A tyrosine in a loop just ahead of a short β-strand marks the binding site on this bacterial nucleoside 2-deoxyribosyltransferase. Together with the strand and a neighbouring helix, it forms much of the surface that a nanobody (VHH) engages here. All structures and outcomes below are predictions, and none has been tested by experiment.

Target sequence: MKRVIYIAGPMTGIEHFNRPAFHAKAQELEKQGWIVINPATLPLGLRQEQYMDICLAMVRSADYVVMLDGWEQSTGANAEYALAISLGHTIYDESMRLLLPYQVQVIAA

Starting nanobody: QLQLVESGGGLVQAGGSMRLSCAASRNFGIIGMGWHRQAPGKQRELVAKIILDVAMFADSVKGRFTISRDNTKNTVYLQMNSLKVEDTAVYYCAAESWLTDETYWGQGTQVTVSS

Predicted structure:
């Protein structure tokens, strides 16, 4: 069974919206046999809320998430991290090590 | 213009409890709210935050602090129990907006824990 992974990371305020970093990671993961959901394939020019709605749906569609370096400073990446935790996804840092930077508690709805 | 109104704080003896509140003036695309703290001469550090349905805590407050949210009032609460002298700091409410990709800060409230 193939493994589906979403790439999360900072985009706002970085040259070219950090898309080269996302594409490079996607190529690396594809060579390793991952099915990659890469938000950097989305068209330019959407509103921030449109990107967030689409990207959260992408997180819901994946089984794994990898957080690119610098994600801690991105509000969008933090939202994606929180959703991944709530869904029980396996989360990696950019070096593909398990990522558990906080003591976390999922609050029942 | 998002404004954060903090309440609570003050002086408490070690071993005691205190509850902080932070109300956002509007739900301006806020995805997360929480607290950071800063002791004199130290850098501001995360204490606790809540994003969606996930609460996140610094190791130094594990098991002693809890965080909750009242979405009908755009308010987040920090319950601080078993307070220690090292918890003495100015506590700042923080709100993260996905619409502006910015973090907004309250004015801060002093928490002083005496031995």
């Amino acid at each position: 069974m193939k493994r589906v992974i979403y790439i999360a990371g900072p985009m706002t305020g970085i040259e070219h919206f950090n898309r080269p970093a996302f594409h490079a990671k996607a190529q690396e993961l594809e060579k390793q046999g991952w099915i990659v959901i890469n938000p950097a394939t989305l068209p330019l020019g959407l509103r921030q809320e449109q990107y967030m709605d689409i990207c959260l749906a992408m997180v819901r569609s994946a089984d794994y998430v990898v957080m690119l370096d610098g994600w801690e400073q991105s509000t969008g990446a933090n939202a994606e991290y929180a959703l991944a935790i709530s869904l029980g996804h396996t989360i990696y840092d950019e070096s593909m090590r398990l990522l558990l930077p906080y003591q976390v508690q999922v609050i029942a709805a | 213009q998002l404004q954060l109104v903090e309440s609570g704080g003050g002086l408490v003896q070690a071993g005691g409890s205190m509850r902080l509140s932070c109300a956002a003036s509007r739900n301006f695309g806020i995805i997360g709210m929480g607290w950071h703290r800063q002791a004199p001469g130290k850098q501001r550090e995360l204490v606790a935050k809540i994003i969606l349905d996930v609460a996140m805590f610094a190791d130094s407050v594990k098991g002693r602090f809890t965080i909750s949210r009242d979405n009908t009032k755009n308010t987040v609460y920090l319950q601080m129990n078993s307070l220690k002298v090292e918890d003495t700091a100015v506590y700042y409410c923080a709100a993260e907006s996905w619409l502006t990709d910015e973090t907004y800060w309250g004015q801060g409230t002093q928490v002083t824990v005496s031995s």

Residues are numbered sequentially along each chain, without an antibody numbering scheme. The tyrosine, target Y102, meets the binder's L46 and M56. In CDR2, the backbones of binder D53, A55 and F57 pair with target I107, Q105 and Q103, while nearby side chains rest on the target helix running from T75 to S86. CDR3 reaches target T12, E49, M52 and T75. Each trial mutates the working design, meaning the best so far, and is compared with it.

## Trial 1: Positions 55 and 99

With A55→W in CDR2 and L99→R in CDR3, predicted affinity falls sharply. Originally, A55 pairs with the backbone of target Q105 and touches I107, while L99 lies against target E49. The variant cannot be placed reliably, so its contacts are unknown. Tryptophan may be too bulky beside the strand, but the arginine could also be responsible. Neither is kept.

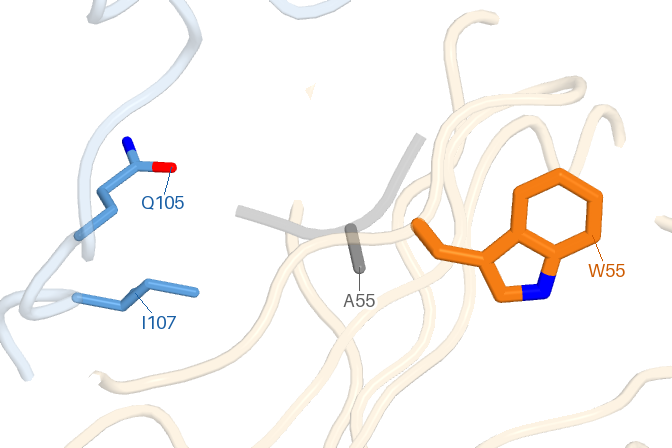
A55→W beside target Q105 and I107, with the old side chain in gray, the new one in orange and target residues in blue. The close-ups each come from a single predicted structure, whose polar contacts are dashed; the text follows the consensus of the predictions, so the two can differ.

## Trial 2: Position 57

The CDR2 mutation F57→Y is predicted to be neutral. Both residues form a main-chain hydrogen bond with target Q103, which probably explains why a hydroxyl on the ring matters little. Elsewhere, binder W98 exchanges target M52 for Q48. The working design retains phenylalanine.

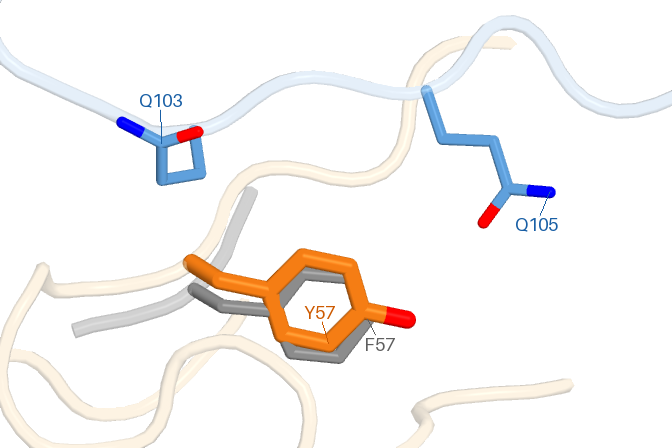
F57→Y with target Q103 and Q105.

## Trial 3: Position 56

M56→N, also in CDR2, makes the modelled interaction much weaker. Methionine nestles among target Y81, A82 and Y102, whereas the asparagine variant has no dependable binding orientation. A short, polar amide seems a poor substitute for a long, nonpolar chain among aromatic rings. M56 stays.

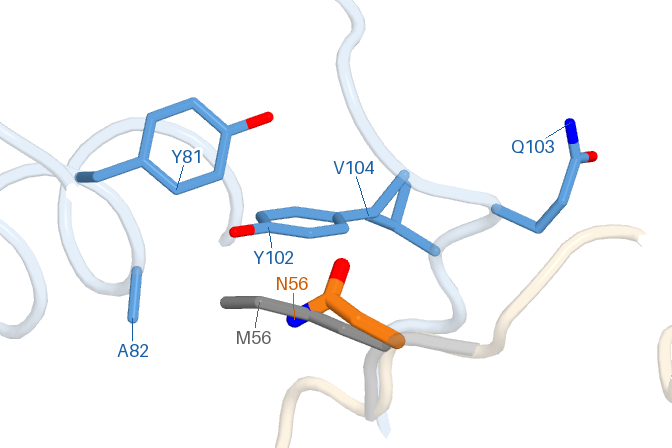
M56→N laid onto the earlier design's pose, near target Y81, A82 and Y102.

## Trial 4: Positions 50 and 52

Together, the CDR2 mutations I50→L and L52→P are predicted to be strongly deleterious. I50 contacts target I107 and L52 contacts target L83, but no trustworthy complex emerges after the change. Proline restricts the backbone and could distort the loop just before it pairs with the target, although its effect cannot be separated from that of the new leucine. Both mutations are dropped.

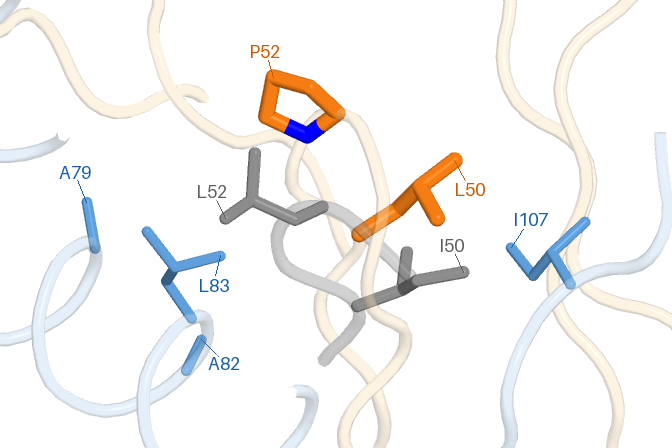
L52→P and I50→L with target A79, A82, L83 and I107.

## Trial 5: Positions 55 and 98

When A55→L in CDR2 accompanies W98→F in CDR3, the modelled interface improves. L55 preserves the backbone bond to target Q105 and the contact with I107, and now also packs against Q105. F98 touches target E49 and M52 as tryptophan did, while binder I50 loses target I107.

Fuller coverage of the strand by leucine is a plausible cause, though neither mutation is tested alone. Both enter the working design.

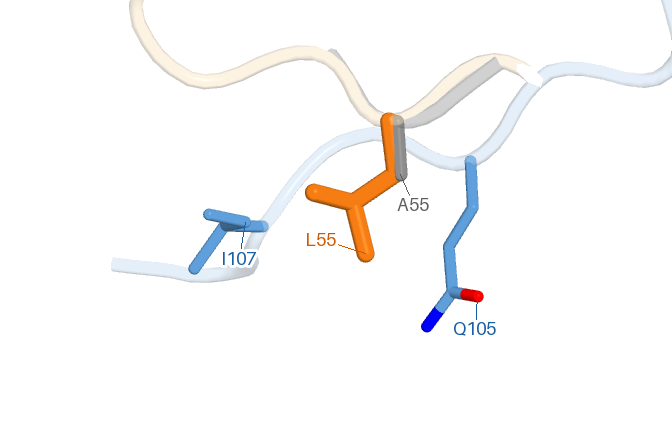
A55→L with target Q105 and I107.

## Trial 6: Positions 57 and 101

Combining F57→I in CDR2 with D101→E in CDR3 lowers predicted affinity. In the working design, F57 pairs with the backbone of target Q103, and D101 hydrogen-bonds to target T12 and T75, including the T75 backbone. The variant's placement is uncertain, so contacts cannot show which change is responsible. The pair is discarded.

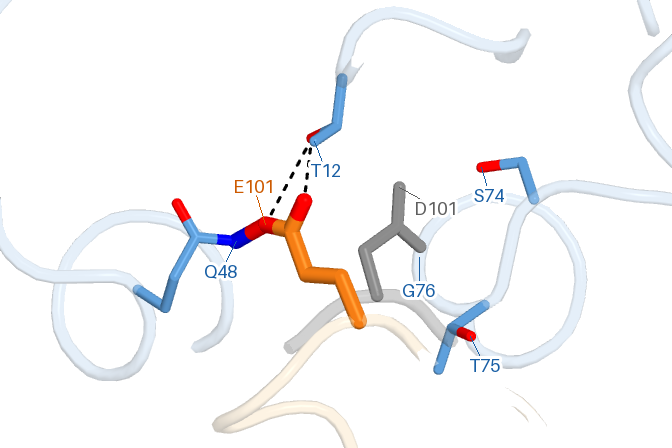
D101→E with target T12, Q48 and T75.

## Trial 7: Position 56

With M56→I, the modelled interface deteriorates severely. No reliable structure shows what replaces methionine's packing against target Y81, A82 and Y102. Isoleucine is nonpolar too, so hydrophobicity alone appears insufficient, and the site may need methionine's reach and flexibility. The working design is unchanged.

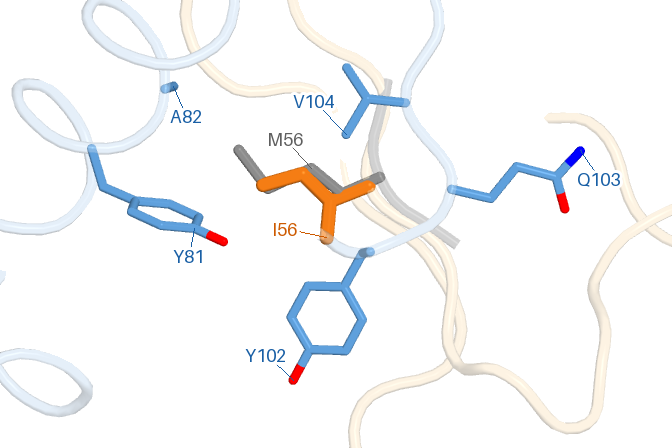
M56→I among target Y81, A82 and Y102.

## Trial 8: Positions 49 and 56

K49→S and M56→H, both in CDR2, bring a large fall in predicted affinity. K49 normally hydrogen-bonds to target N78, and M56 lies against the target's tyrosines. The variant has no credible docked arrangement. Serine may be too short to reach N78, and histidine too rigid and polar to replace methionine, but their effects are confounded. Neither is carried forward.

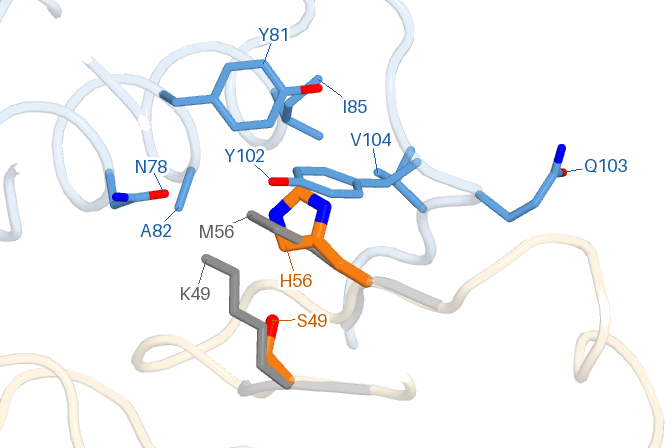
M56→H and K49→S laid onto the earlier design's pose, near target N78, Y81, A82 and Y102.

## Trial 9: Position 101

On its own, D101→E leaves predicted affinity about the same. The longer acid still hydrogen-bonds to target T12 but trades T75 for Q48, and binder S97 loses its backbone hydrogen bond to target T75. The gains and losses seem to balance, and D101 is retained.

This result also suggests that the decline in trial 6 comes from F57→I, either alone or through the combination.

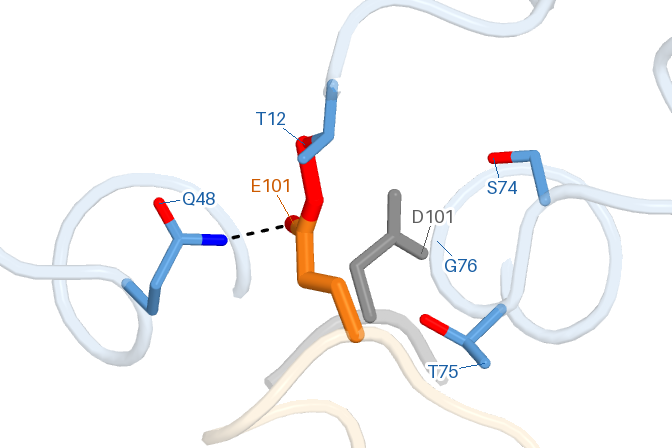
D101→E near target T12, Q48, S74, T75 and G76.

## Trial 10: Position 57

F57→L is predicted to be deleterious. Phenylalanine meets target Q103 through its backbone, which leucine could in principle also do, yet the variant cannot be positioned with confidence. The contacts do not explain the loss. Since tyrosine is tolerated and both aliphatic variants fare worse, an aromatic ring may help support this part of CDR2. F57 remains.

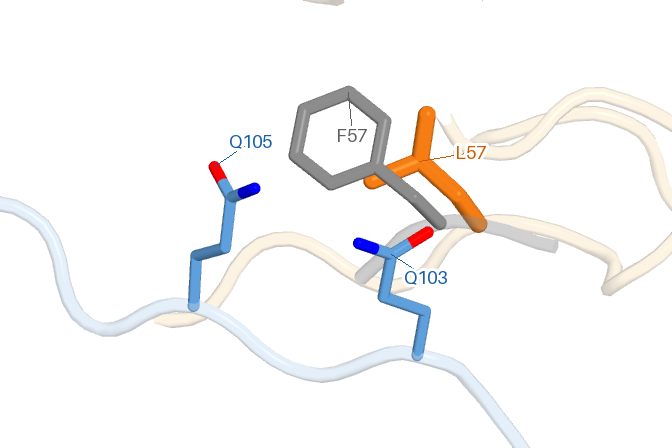
F57→L with target Q103 and Q105.

## Trial 11: Position 96

After E96→M in CDR3, the modelled interaction gets stronger. Glutamate rests against target T75, and methionine keeps that contact while extending to N78. Binder K49 also gains packing against target Y102. A flexible, uncharged chain probably suits this part of the helix because it covers the surface without the cost of partly burying a carboxylate. M96 joins the working design.

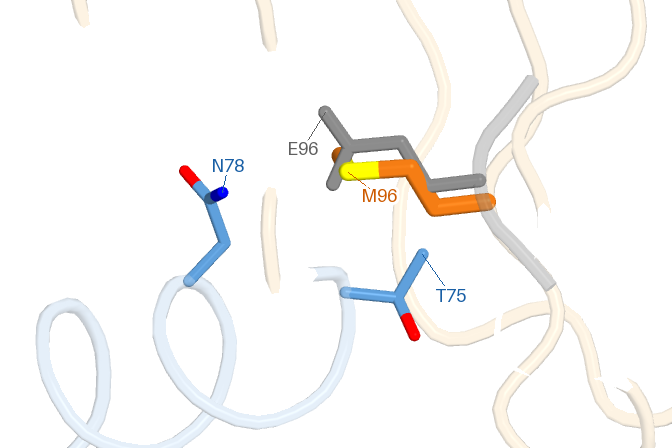
E96→M with target T75 and N78.

## Trial 12: Position 101

D101→Y causes predicted affinity to fall steeply. Aspartate's hydrogen bonds to target T12 and T75 disappear, and tyrosine instead bonds to the backbone of target Q48 and E49, lying against these residues and M52. Binder I31 loses target A79, and binder L52 loses target A82 and L83.

New contacts from binder K62 to target Q103 and from F98 to target A79 do not compensate. Given that glutamate is tolerated, the likely problem is the loss of an acid near T12, along with a bulky ring that disturbs packing on the helix. The mutation is rejected.

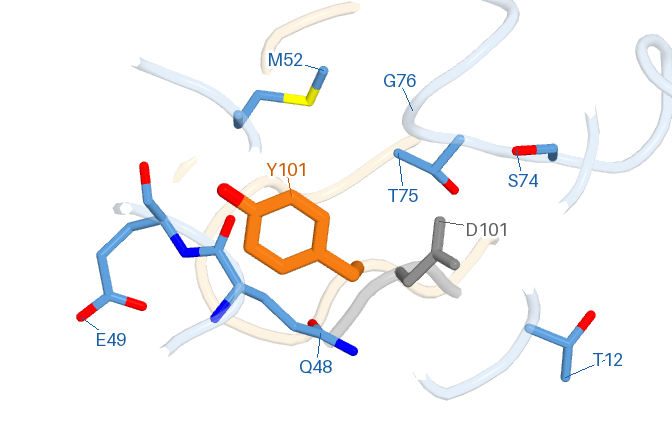
D101→Y with target T12, Q48, E49, M52 and T75.

## Trial 13: Position 56

The modelled interaction gets weaker with M56→L. Leucine still touches target Y81 and Y102 but exchanges A82 for V104. Binder K49 loses target Y102, and binder L52 loses target A82 and L83. Leucine does less predicted harm than the earlier replacements, but its branched shape apparently cannot reproduce methionine's fit against the helix. M56 is kept.

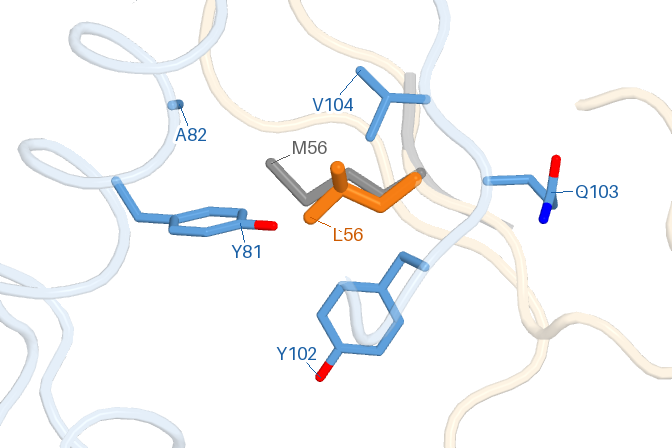
M56→L with target Y81, A82, Y102 and V104.

## Trial 14: Position 51

With I51→V in CDR2, predicted affinity rises. Valine is one carbon smaller but contacts the same target residues, N78 and A82. The differences lie elsewhere: binder L52 moves from target L83 to A79, and framework K62 gains a hydrogen bond to target Q103. The smaller side chain may let CDR2 settle more comfortably on the helix. V51 is adopted.

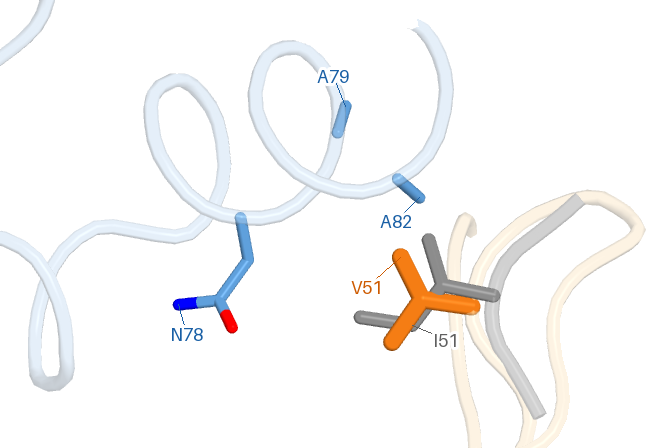
I51→V with target N78, A79 and A82.

## Trial 15: Positions 55 and 97

Pairing L55→V in CDR2 with S97→V in CDR3 makes the modelled interface deteriorate greatly. V55 retains the backbone bond to target Q105 and the contact with I107, but no longer packs against Q105. V97 only grazes target T75, where serine made a backbone hydrogen bond. Binder F98 shifts from target E49 to G76, and binder L99 takes up E49.

Thinner coverage of the strand and a rearranged CDR3 could both contribute. Neither mutation is retained.

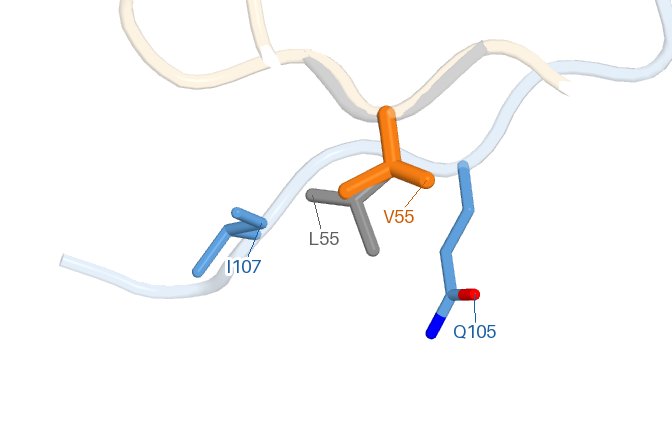
L55→V with target Q105 and I107.

## Trial 16: Position 54

V54→F in CDR2 is predicted to be highly deleterious. Valine fits between A82 and I85 on the target helix and V104 on the target strand. The variant yields no reliable complex, plausibly because a phenyl ring is too large for that space. V54 stays.

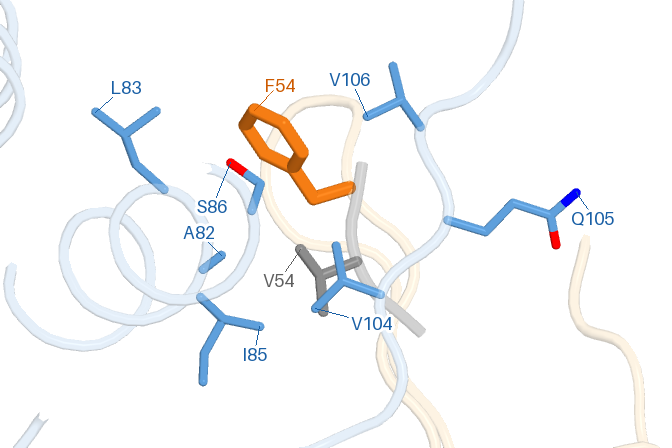
V54→F with target A82, I85, S86 and V104.

## What the target favors

The best design is the working design from trial 14, carrying I51→V, A55→L, E96→M and W98→F. Its interface is modelled with confidence, and its predicted affinity is far above that of the starting nanobody.

Final nanobody: QLQLVESGGGLVQAGGSMRLSCAASRNFGIIGMGWHRQAPGKQRELVAKIVLDVLMFADSVKGRFTISRDNTKNTVYLQMNSLKVEDTAVYYCAAMSFLTDETYWGQGTQVTVSS

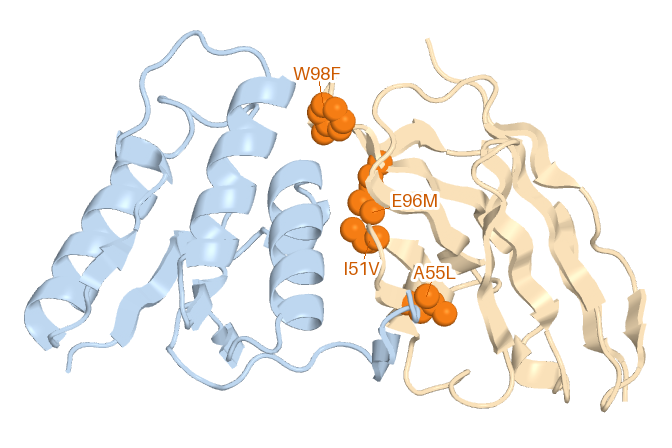
The final complex, with the target in pale blue, the binder in pale orange and the side chains that differ from the start as orange spheres.

The predictions favor a binder whose CDR2 pairs with the target strand through the backbones of positions 53, 55 and 57 while fitting nonpolar side chains against the helix. Methionine is preferred at 56, among target Y81, A82 and Y102, over every replacement tried. Compact valines suit 51 and 54, an aromatic ring suits 57, and leucine at 55 is favored in combination with phenylalanine at 98. Around this core, binder K49 and D53 hydrogen-bond to target N78 and S86, and framework D59 and K62 to target Q103.

In CDR3, the predictions favor methionine over glutamate at 96, against target T75 and N78, and an acidic side chain at 101 within reach of target T12. They argue against bulky rings at 54 or 101, branched or polar residues at 56, and aliphatic residues at 57. Proline at 52, tryptophan or valine at 55, and valine at 97 also call for caution, though each is seen only alongside another mutation.